Scientist: The target is a DUF2237 domain-containing protein from Planctomyces sp.: MTSILNEPIKLCSLNPLTGYKRDGYCTNIEGDSGTHVVCAKVTDNFLQFTKGKGNDLITPRNGFPGLKSGDKWCLCALRWEEARKAGAAPPVDLYSTDKSALKFNNLDTYLQNKLTPQVEGLVNRLSDLRAQRQANSS

The starting binder is an antibody Fv: VH: EVQLVESGGGLVQPGGSLRLSCAASGFTFDFYDMSWVRQAPGKGLEWVSLIKFYDGSTYYADSVKGRFTISRDNSKNTLYLQMNSLRAEDTAVYYCARIPHGGDERDEDVWGQGTLVTVSS VL: DIQMTQSPSSLSASVGDRVTITCQASQDISNLLNWYQQKPGKAPKLLIYDATNLETGVPSRFSGSGSGTDFTFTISSLQPEDIATYYCQQTQKLPRTFGQGTKVEIK

The two are predicted to dock like this:
Amino acid sequence: MTSILNEPIKLCSLNPLTGYKRDGYCTNIEGDSGTHVVCAKVTDNFLQFTKGKGNDLITPRNGFPGLKSGDKWCLCALRWEEARKAGAAPPVDLYSTDKSALKFNNLDTYLQNKLTPQVEGLVNRLSDLRAQRQANSS
Amino acid sequence: EVQLVESGGGLVQPGGSLRLSCAASGFTFDFYDMSWVRQAPGKGLEWVSLIKFYDGSTYYADSVKGRFTISRDNSKNTLYLQMNSLRAEDTAVYYCARIPHGGDERDEDVWGQGTLVTVSS
Amino acid sequence: DIQMTQSPSSLSASVGDRVTITCQASQDISNLLNWYQQKPGKAPKLLIYDATNLETGVPSRFSGSGSGTDFTFTISSLQPEDIATYYCQQTQKLPRTFGQGTKVEIK
Repeated sequence: MTSILNEPIKLCSLNPLTGYKRDGYCTNIEGDSGTHVVCAKVTDNFLQFTKGKGNDLITPRNGFPGLKSGDKWCLCALRWEEARKAGAAPPVDLYSTDKSALKFNNLDTYLQNKLTPQVEGLVNRLSDLRAQRQANSS
Repeated sequence: EVQLVESGGGLVQPGGSLRLSCAASGFTFDFYDMSWVRQAPGKGLEWVSLIKFYDGSTYYADSVKGRFTISRDNSKNTLYLQMNSLRAEDTAVYYCARIPHGGDERDEDVWGQGTLVTVSS
Repeated sequence: DIQMTQSPSSLSASVGDRVTITCQASQDISNLLNWYQQKPGKAPKLLIYDATNLETGVPSRFSGSGSGTDFTFTISSLQPEDIATYYCQQTQKLPRTFGQGTKVEIK
């Protein structure tokens, strides 16, 4: 199991517990018709955009915890690409993204959207500001 | 409102050919892997074939490999199964099925009502 | 191919009985196993996905458990409308093989 960087794939997230097998890894599973291999730190913009396309990642349900901005999740590669074309793609953790993601985009595309410490800090800060606004408006 | 409707079943002689169609409606057909599953009279379910939506890659059970061809026409929202060199053991109800993306998207599992293929002299 | 072995091949039980069906995979499939119900003359209907998760609208008397190679499907209190054949299917690898089925009847 190798990442898009040709290294052993790293953990995406245990909280929330992600991965097609719910083991925290965005590994490629042959039977996974959704190809859930792109480890991304989701944003409110992405969550709202993809929900508007019929992919509701916000509402909890059986086997799915519901996501909020700042969560890391193994996204369906086609849904990540759909968001990228619309300027709504969340930043990608390249160390935790399976090499099979290259079936959907070249490496340069993922590099242009990579998760960095600076980007991670920004996403976390925006999540905190929105949580403050929701608490104040209640 | 998600529907799959199979057609093209019938009686055919051994060695003959038949093409099944599956008309899809109520969902974005292009985004789904599609499958054929068959059931011989009085028997269990047997997976037959699958076509992946992303790159059109096809997969077949050993029992049909080389004789059956799965294909799709996204402009017509239609899945096909071309069956050649038919044998008596191919007699079955053939179901069309949409493969859910699974996990986070939790799409509804959808099957057609089936079409009967009878291979008999 | 991954072989799926169901047990028993048939059973007969009274209304209200607890019914248990097992499914064994020839290799580790994690939790990637579905359970289907098929009533005579109808297409199969998904009841449980990924070993333990009830599909929307499925009564809570149905449940699933297990991981790895050994899986169990349970009807906690059998009802007359539960007369059907039940199939497991692994979804880890292609082909997505089915078990041979378990026919459930009412005494």

Where do they meet?

Colleague: Mostly on the target's loops, around Tyr20, Glu30 to His36 and Asn55 to Phe64, and on its helical residues Leu78, Arg79, Lys103 and Phe104. Numbering is sequential along each chain; binder residues carry VH or VL, and unmarked ones are the target's. All structures and binding outcomes here are computed predictions, not measurements.

Scientist: VL Gln92 shares a backbone hydrogen bond with Gly31, and VL Leu94 rests against Glu30 and bonds to it through its backbone. Does VL Gln92Trp/Leu94Phe make the binder stickier?

Colleague: No, it is predicted to be far less sticky. VL Trp92 adds contact with Lys21, but VL Phe94 loses the Glu30 bond and VH Glu105 its salt bridge to Arg79. The rings may be too bulky together.

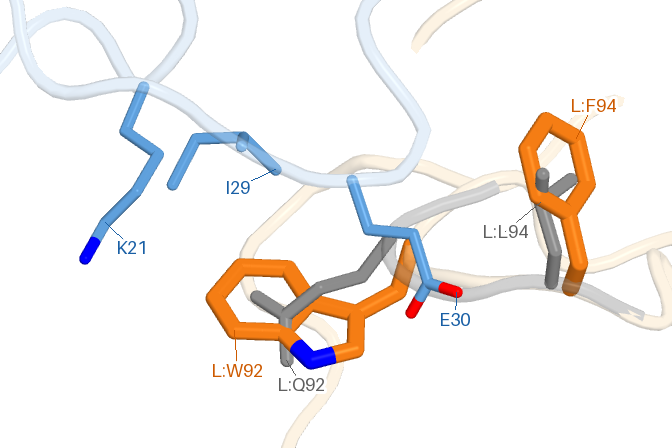
VL Gln92Trp/Leu94Phe, with old side chains gray, new ones orange, and target Lys21, Ile29 and Glu30 blue. Throughout, dashed lines are the polar contacts of just the one model drawn; a bond that most other predictions lack is treated as absent in the text.

Scientist: VH Tyr54 lies against Lys103 and Phe104 and hydrogen-bonds to their backbone, while VL Leu32 touches Tyr20. Does VH Tyr54Val/VL Leu32Val damage the interface?

Colleague: Yes, binding likely suffers badly. This mutant cannot be placed reliably, so its contacts are unknown. Valine may be too short at either position.

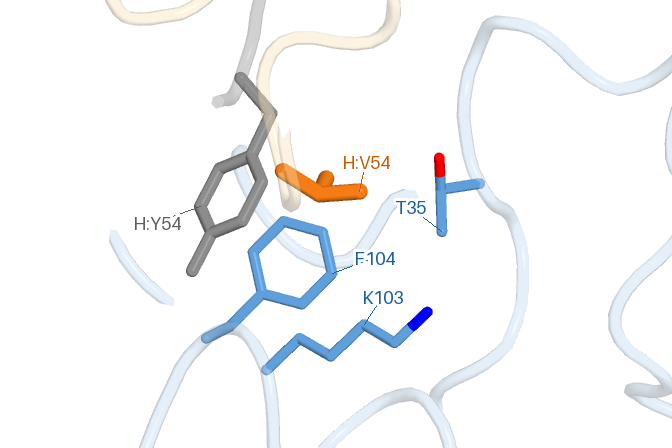
VH Tyr54Val beside target Thr35, Lys103 and Phe104.

Scientist: VH Glu105 touches Asn55 and pairs with Arg79, and VL Ser30 meets Lys21. Is VH Glu105Trp/VL Ser30Tyr a downgrade from the baseline, our best design so far?

Colleague: No, the prediction is essentially a lateral move, so the baseline stays. VH Trp105 hydrogen-bonds to Asn55 and leans on Arg61, while VL Tyr30 still meets Lys21. The new contacts may offset the lost salt bridge.

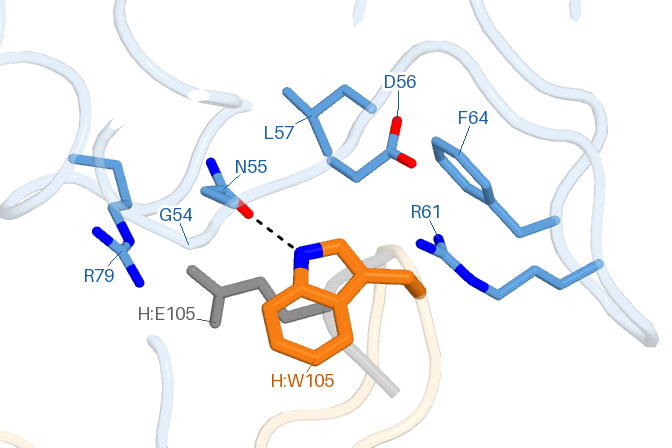
VH Glu105Trp among target Asn55, Arg61 and Arg79.

Scientist: VH Lys52 only grazes Glu30, Asp32 and Ser33, and VH Phe53 sits on Leu78. Does VH Lys52Arg/Phe53Tyr weaken or strengthen binding?

Colleague: It strengthens predicted binding and becomes the baseline. VH Arg52 hydrogen-bonds to the Glu30 backbone and VH Tyr53 stays on Leu78, though the Arg79 salt bridge drops out. Arginine's longer reach may help, but neither edit is tested alone.

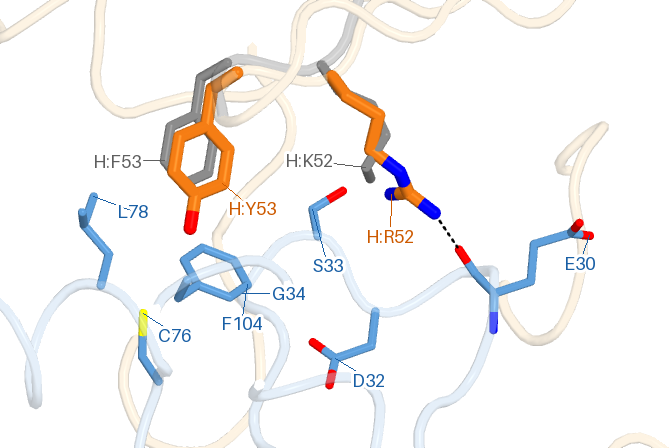
VH Lys52Arg/Phe53Tyr with target Glu30, Ser33, Leu78 and Phe104.

Scientist: VH Gly102 now just brushes Tyr20 and His36, as VL Ser30 does Lys21. Does VH Gly102Ala/VL Ser30Gln make the binder stickier?

Colleague: No, less sticky, as modelled. Yet the VH Ala102 backbone bonds to His36 and VL Gln30 settles against Lys21, so the contacts don't explain the decline. Perhaps the loop needs glycine's flexibility.

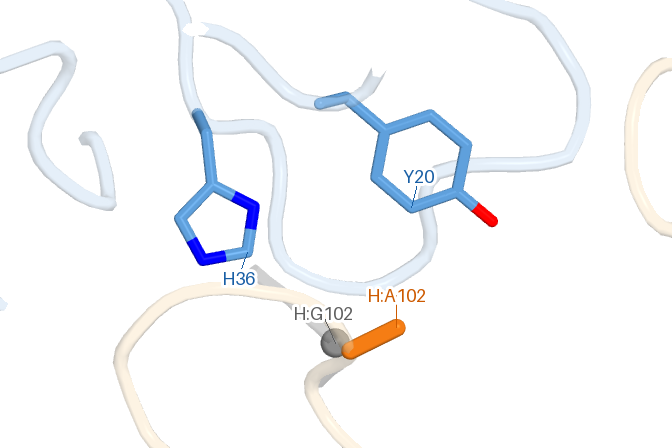
VH Gly102Ala near target Tyr20 and His36.

Scientist: VH His101 lies against Gly34, and their backbones share a hydrogen bond. Can you tell me whether VH His101Arg damages the interface?

Colleague: No, it likely benefits binding, and it joins the baseline. VH Arg101 keeps the Gly34 contacts, despite sitting near the similarly charged Arg79. The gain may be indirect: VH Glu105 regains its Arg79 salt bridge, and VH Tyr54 reaches Thr35.

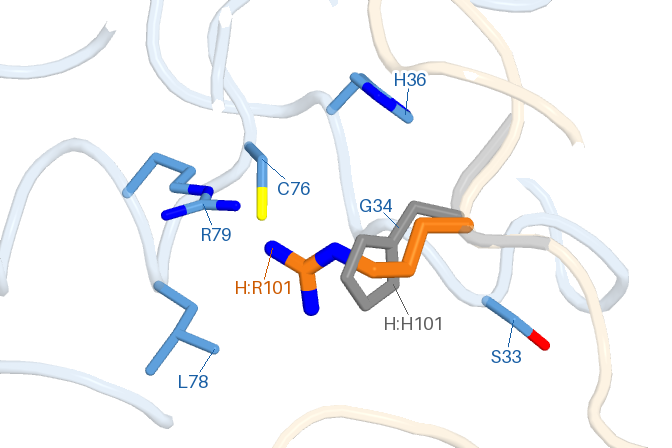
VH His101Arg with target Gly34, His36 and Arg79.

Scientist: VH Arg52 and VL Arg96 hydrogen-bond to the backbone of Glu30 and Gly31, respectively. Should VH Arg52Glu/VL Arg96Leu be considered a downgrade?

Colleague: Yes, a large predicted downgrade, with no dependable structure of the complex. Neither new side chain can donate a hydrogen bond, and glutamate may also be repelled by this acidic target loop.

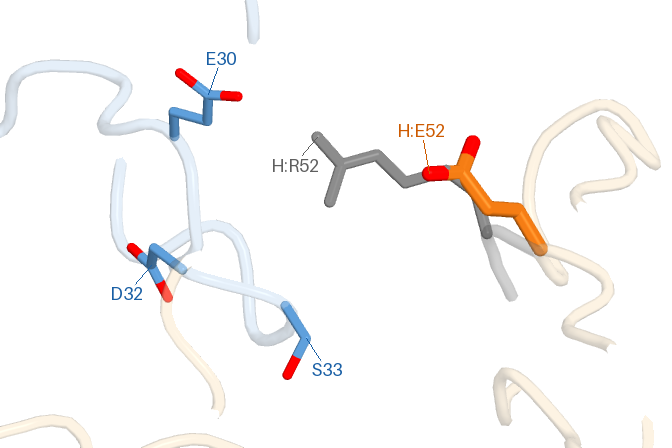
VH Arg52Glu beside target Glu30, Asp32 and Ser33.

Scientist: VH Phe31 rests on Leu78. Does VH Phe31Tyr weaken or strengthen binding?

Colleague: Neither; predicted binding is steady, and the edit is not kept. VH Tyr31 also touches Arg79 and hydrogen-bonds to Glu82, but that bond may only repay the cost of displacing water.

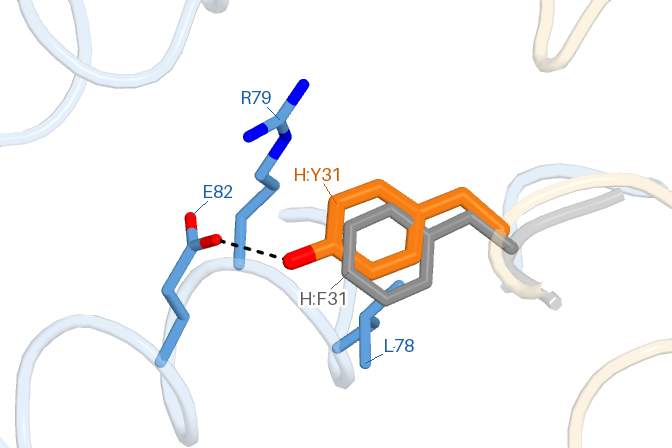
VH Phe31Tyr against target Leu78, Arg79 and Glu82.

Scientist: So VH Phe31 remains on Leu78, and VL Gln92 has its backbone bond to Gly31. Does VH Phe31Trp/VL Gln92Leu make the binder stickier?

Colleague: Yes, it is predicted to be stickier, and both edits enter the baseline. VH Trp31 spans Leu78, Arg79 and Glu82, while VL Leu92 keeps the bond and adds contact with Lys21. Either or both may help by burying more nonpolar surface.

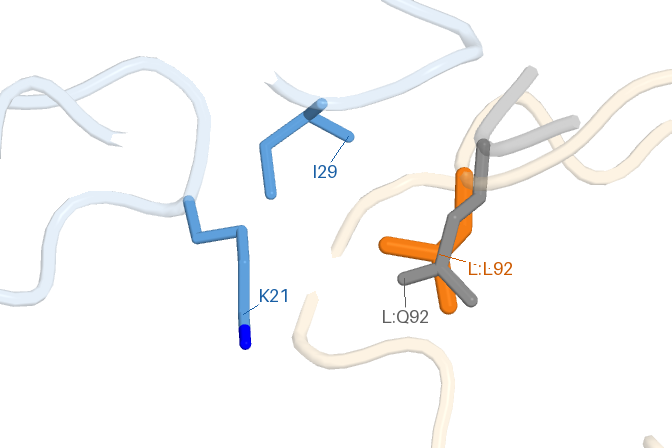
VL Gln92Leu near target Lys21 and Ile29.

Scientist: VH Asp104 hydrogen-bonds to His36, Trp73 and Arg61 and touches Leu57 and Phe64. VH Glu105 meets Asn55 and pairs with Arg79. Does VH Asp104Gly/Glu105Asp damage the interface?

Colleague: No, binding likely holds, and the baseline is unchanged. VH Asp105 keeps the salt bridge, and the loop's backbone bonds to Asn55, Asp56 and Arg61. That rearrangement may compensate for the missing side chain.

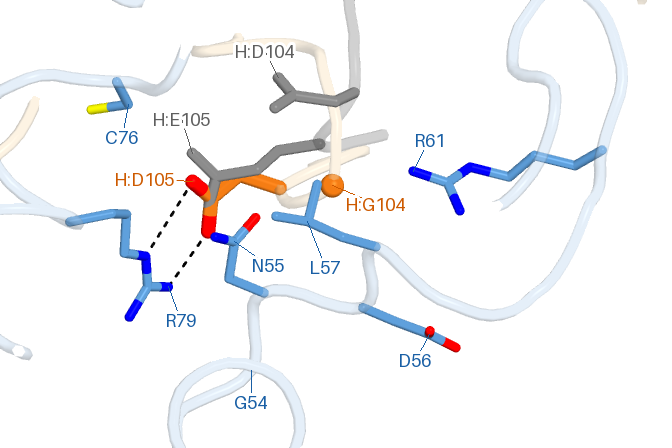
VH Asp104Gly/Glu105Asp among target Asn55, Asp56, Arg61 and Arg79.

Scientist: VH Asp33 touches and hydrogen-bonds to target Ser33, and VL Leu92 contacts Lys21 and Gly31. Is VH Asp33Pro/VL Leu92Met a downgrade from the baseline?

Colleague: Yes, a predicted downgrade. VL Met92 preserves leucine's contacts, but VH Pro33 touches Ser33 without bonding, and VH Tyr53 and VH Tyr54 lose their packing against Thr35. Proline is the likelier cause, though it isn't isolated.

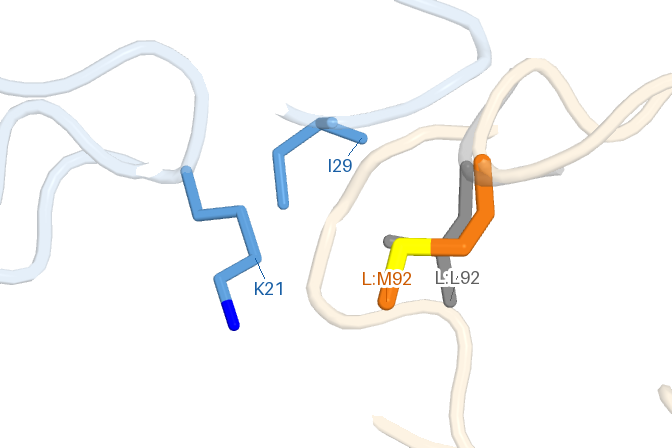
VL Leu92Met beside target Lys21 and Ile29.

Scientist: VH Tyr53 hydrogen-bonds to Thr35 and nestles against it, Leu78 and Phe104. VH Glu105 still meets Asn55 and Arg79. Does VH Tyr53Leu/Glu105Ser weaken or strengthen binding?

Colleague: It greatly weakens predicted binding. VH Leu53 retains only Leu78, and VH Ser105 touches Asn55 and bonds to the Gly54 backbone but loses Arg79. Since the VH Trp105 mutant manages without that salt bridge, losing the tyrosine may matter more.

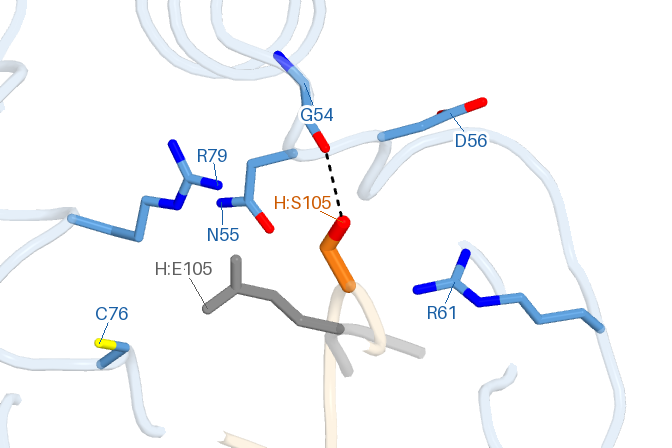
VH Glu105Ser with target Gly54, Asn55 and Arg79.

Scientist: VH Trp31 covers Leu78, Arg79 and Glu82, and VL Leu94 lies against Glu30. Does VH Trp31Tyr/VL Leu94Ala make the binder stickier?

Colleague: No, it is expected to be less sticky. VH Tyr31 reaches only Leu78 here, and VL Ala94 keeps the backbone bond to Glu30 without the packing. Both smaller side chains probably bury less surface.

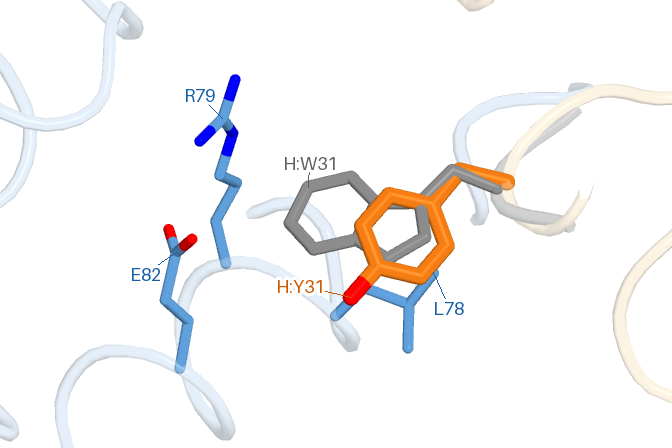
VH Trp31Tyr facing target Leu78, Arg79 and Glu82.

Scientist: VH Tyr54 contacts Thr35, Lys103 and Phe104, while VH Gly102 skims His36. Would VH Tyr54Pro/Gly102Thr damage the interface?

Colleague: Yes, binding likely suffers. VH Pro54 keeps only Phe104. The VH Thr102 backbone bonds to His36, but VH Tyr53 loses Thr35 and VH Arg101 its bond to Gly34. Losing the ring, the glycine or both may unsettle neighbouring residues.

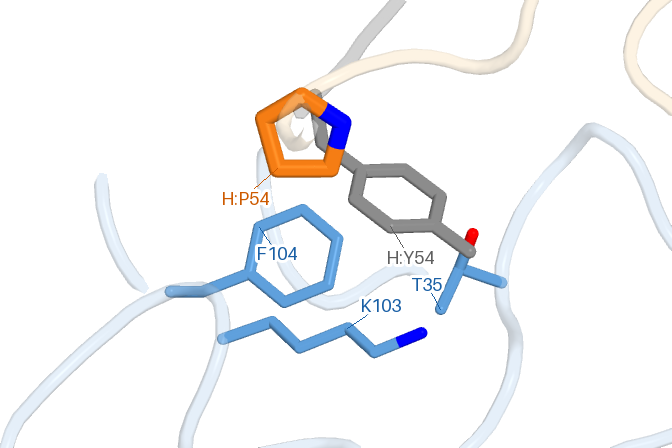
VH Tyr54Pro near target Thr35, Lys103 and Phe104.

Scientist: VH Ile99 touches Ser33, and VL Leu92 still contacts Lys21 and Gly31. Should VH Ile99Pro/VL Leu92Pro count as a downgrade?

Colleague: No, it is computed to be a lateral move, and the baseline stands. VH Pro99 hardly reaches Ser33, and VL Pro92 loses Lys21 but keeps the Gly31 bond. A new hydrogen bond from VL Arg96 to Ser33 may compensate.

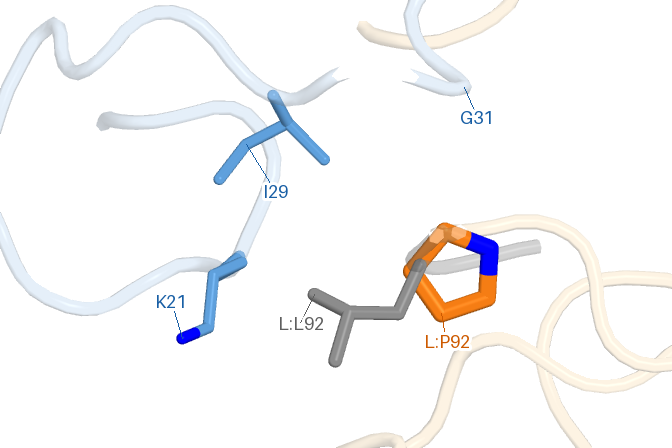
VL Leu92Pro with target Lys21, Ile29 and Gly31.

Scientist: VL Tyr49, in the framework, hydrogen-bonds to the Asn62 backbone. Does VL Tyr49Gly weaken or strengthen binding?

Colleague: Neither; modelled binding is steady, and the baseline keeps its tyrosine. VL Gly49 makes no lasting contact, and VL Leu54 also loses its bond to Asn62, suggesting that these bonds contribute little.

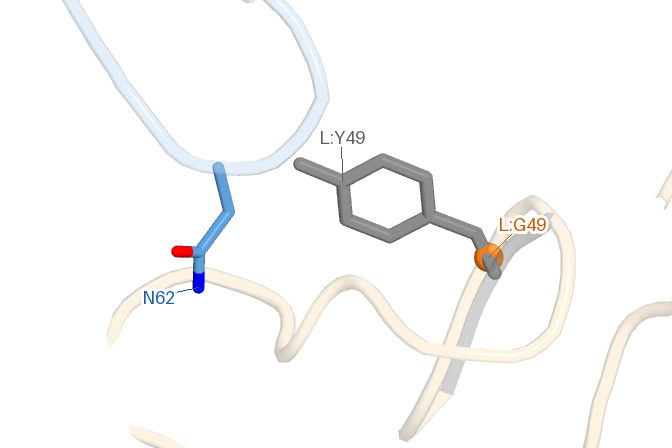
VL Tyr49Gly beside target Asn62.

Scientist: VH Arg101 lies against Gly34 with their backbones bonded, and VL Leu32 rests on Tyr20. Does VH Arg101Asn/VL Leu32Tyr make the binder stickier?

Colleague: No, far less sticky, by prediction. VL Tyr32 bonds to the Tyr20 backbone and adds Lys21, but VH Asn101 only grazes Gly34 and its surroundings. Losing that central hold is a plausible cause, though the larger VL residue may contribute.

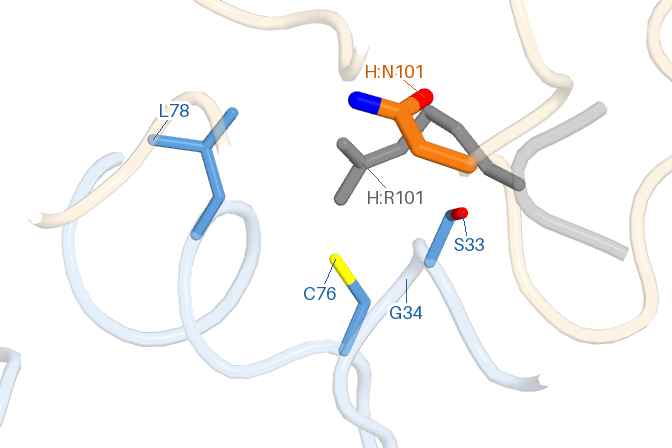
VH Arg101Asn among target Ser33, Gly34, Cys76 and Leu78.

Scientist: Which design is best overall?

Colleague: The one carrying VH Phe31Trp/Lys52Arg/Phe53Tyr/His101Arg and VL Gln92Leu, predicted to bind far better than the start: VH: EVQLVESGGGLVQPGGSLRLSCAASGFTFDWYDMSWVRQAPGKGLEWVSLIRYYDGSTYYADSVKGRFTISRDNSKNTLYLQMNSLRAEDTAVYYCARIPRGGDERDEDVWGQGTLVTVSS VL: DIQMTQSPSSLSASVGDRVTITCQASQDISNLLNWYQQKPGKAPKLLIYDATNLETGVPSRFSGSGSGTDFTFTISSLQPEDIATYYCQQTLKLPRTFGQGTKVEIK

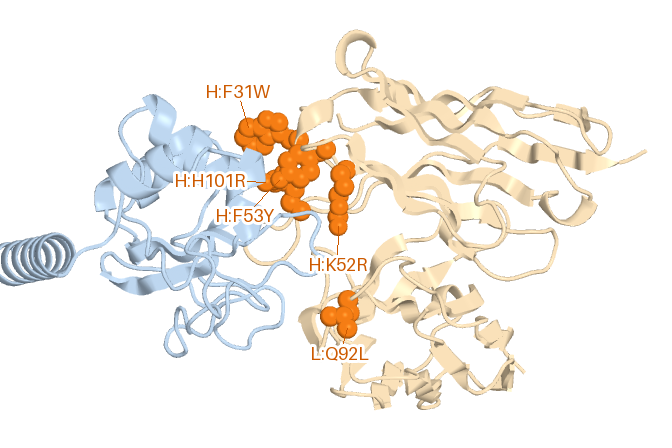
The whole final complex, with the target pale blue, the binder pale orange, and side chains that differ from the start as orange spheres.

Scientist: What does this target want from a binder?

Colleague: The predictions favor aromatic rings over its helical patch: tryptophan at VH 31 across Leu78, Arg79 and Glu82, and tyrosines at VH 53 and 54 linking Thr35 to Phe104. Along the Glu30 to Gly34 loop they favor hydrogen bonds, from the side chains of VH Arg52, VH Asp33 and VL Arg96 and the backbone of VH Arg101. Medium-sized nonpolar residues suit the VL side, with leucines at VL 32, 92 and 94 meeting Tyr20, Lys21 and Glu30, although proline is tolerated at VL 92. There also seems to be latitude at VL 49 and VH 99, 104 and 105.

They disfavor mutants that shrink those aromatics, remove the loop's hydrogen-bond partners, replace VH Gly102, or put large rings at both VL 92 and 94. Most of this rests on paired edits, and only VH His101Arg shows a gain alone. Extra contacts do not reliably improve predicted binding; they appear most useful when the hold on the central loop and helical patch is preserved.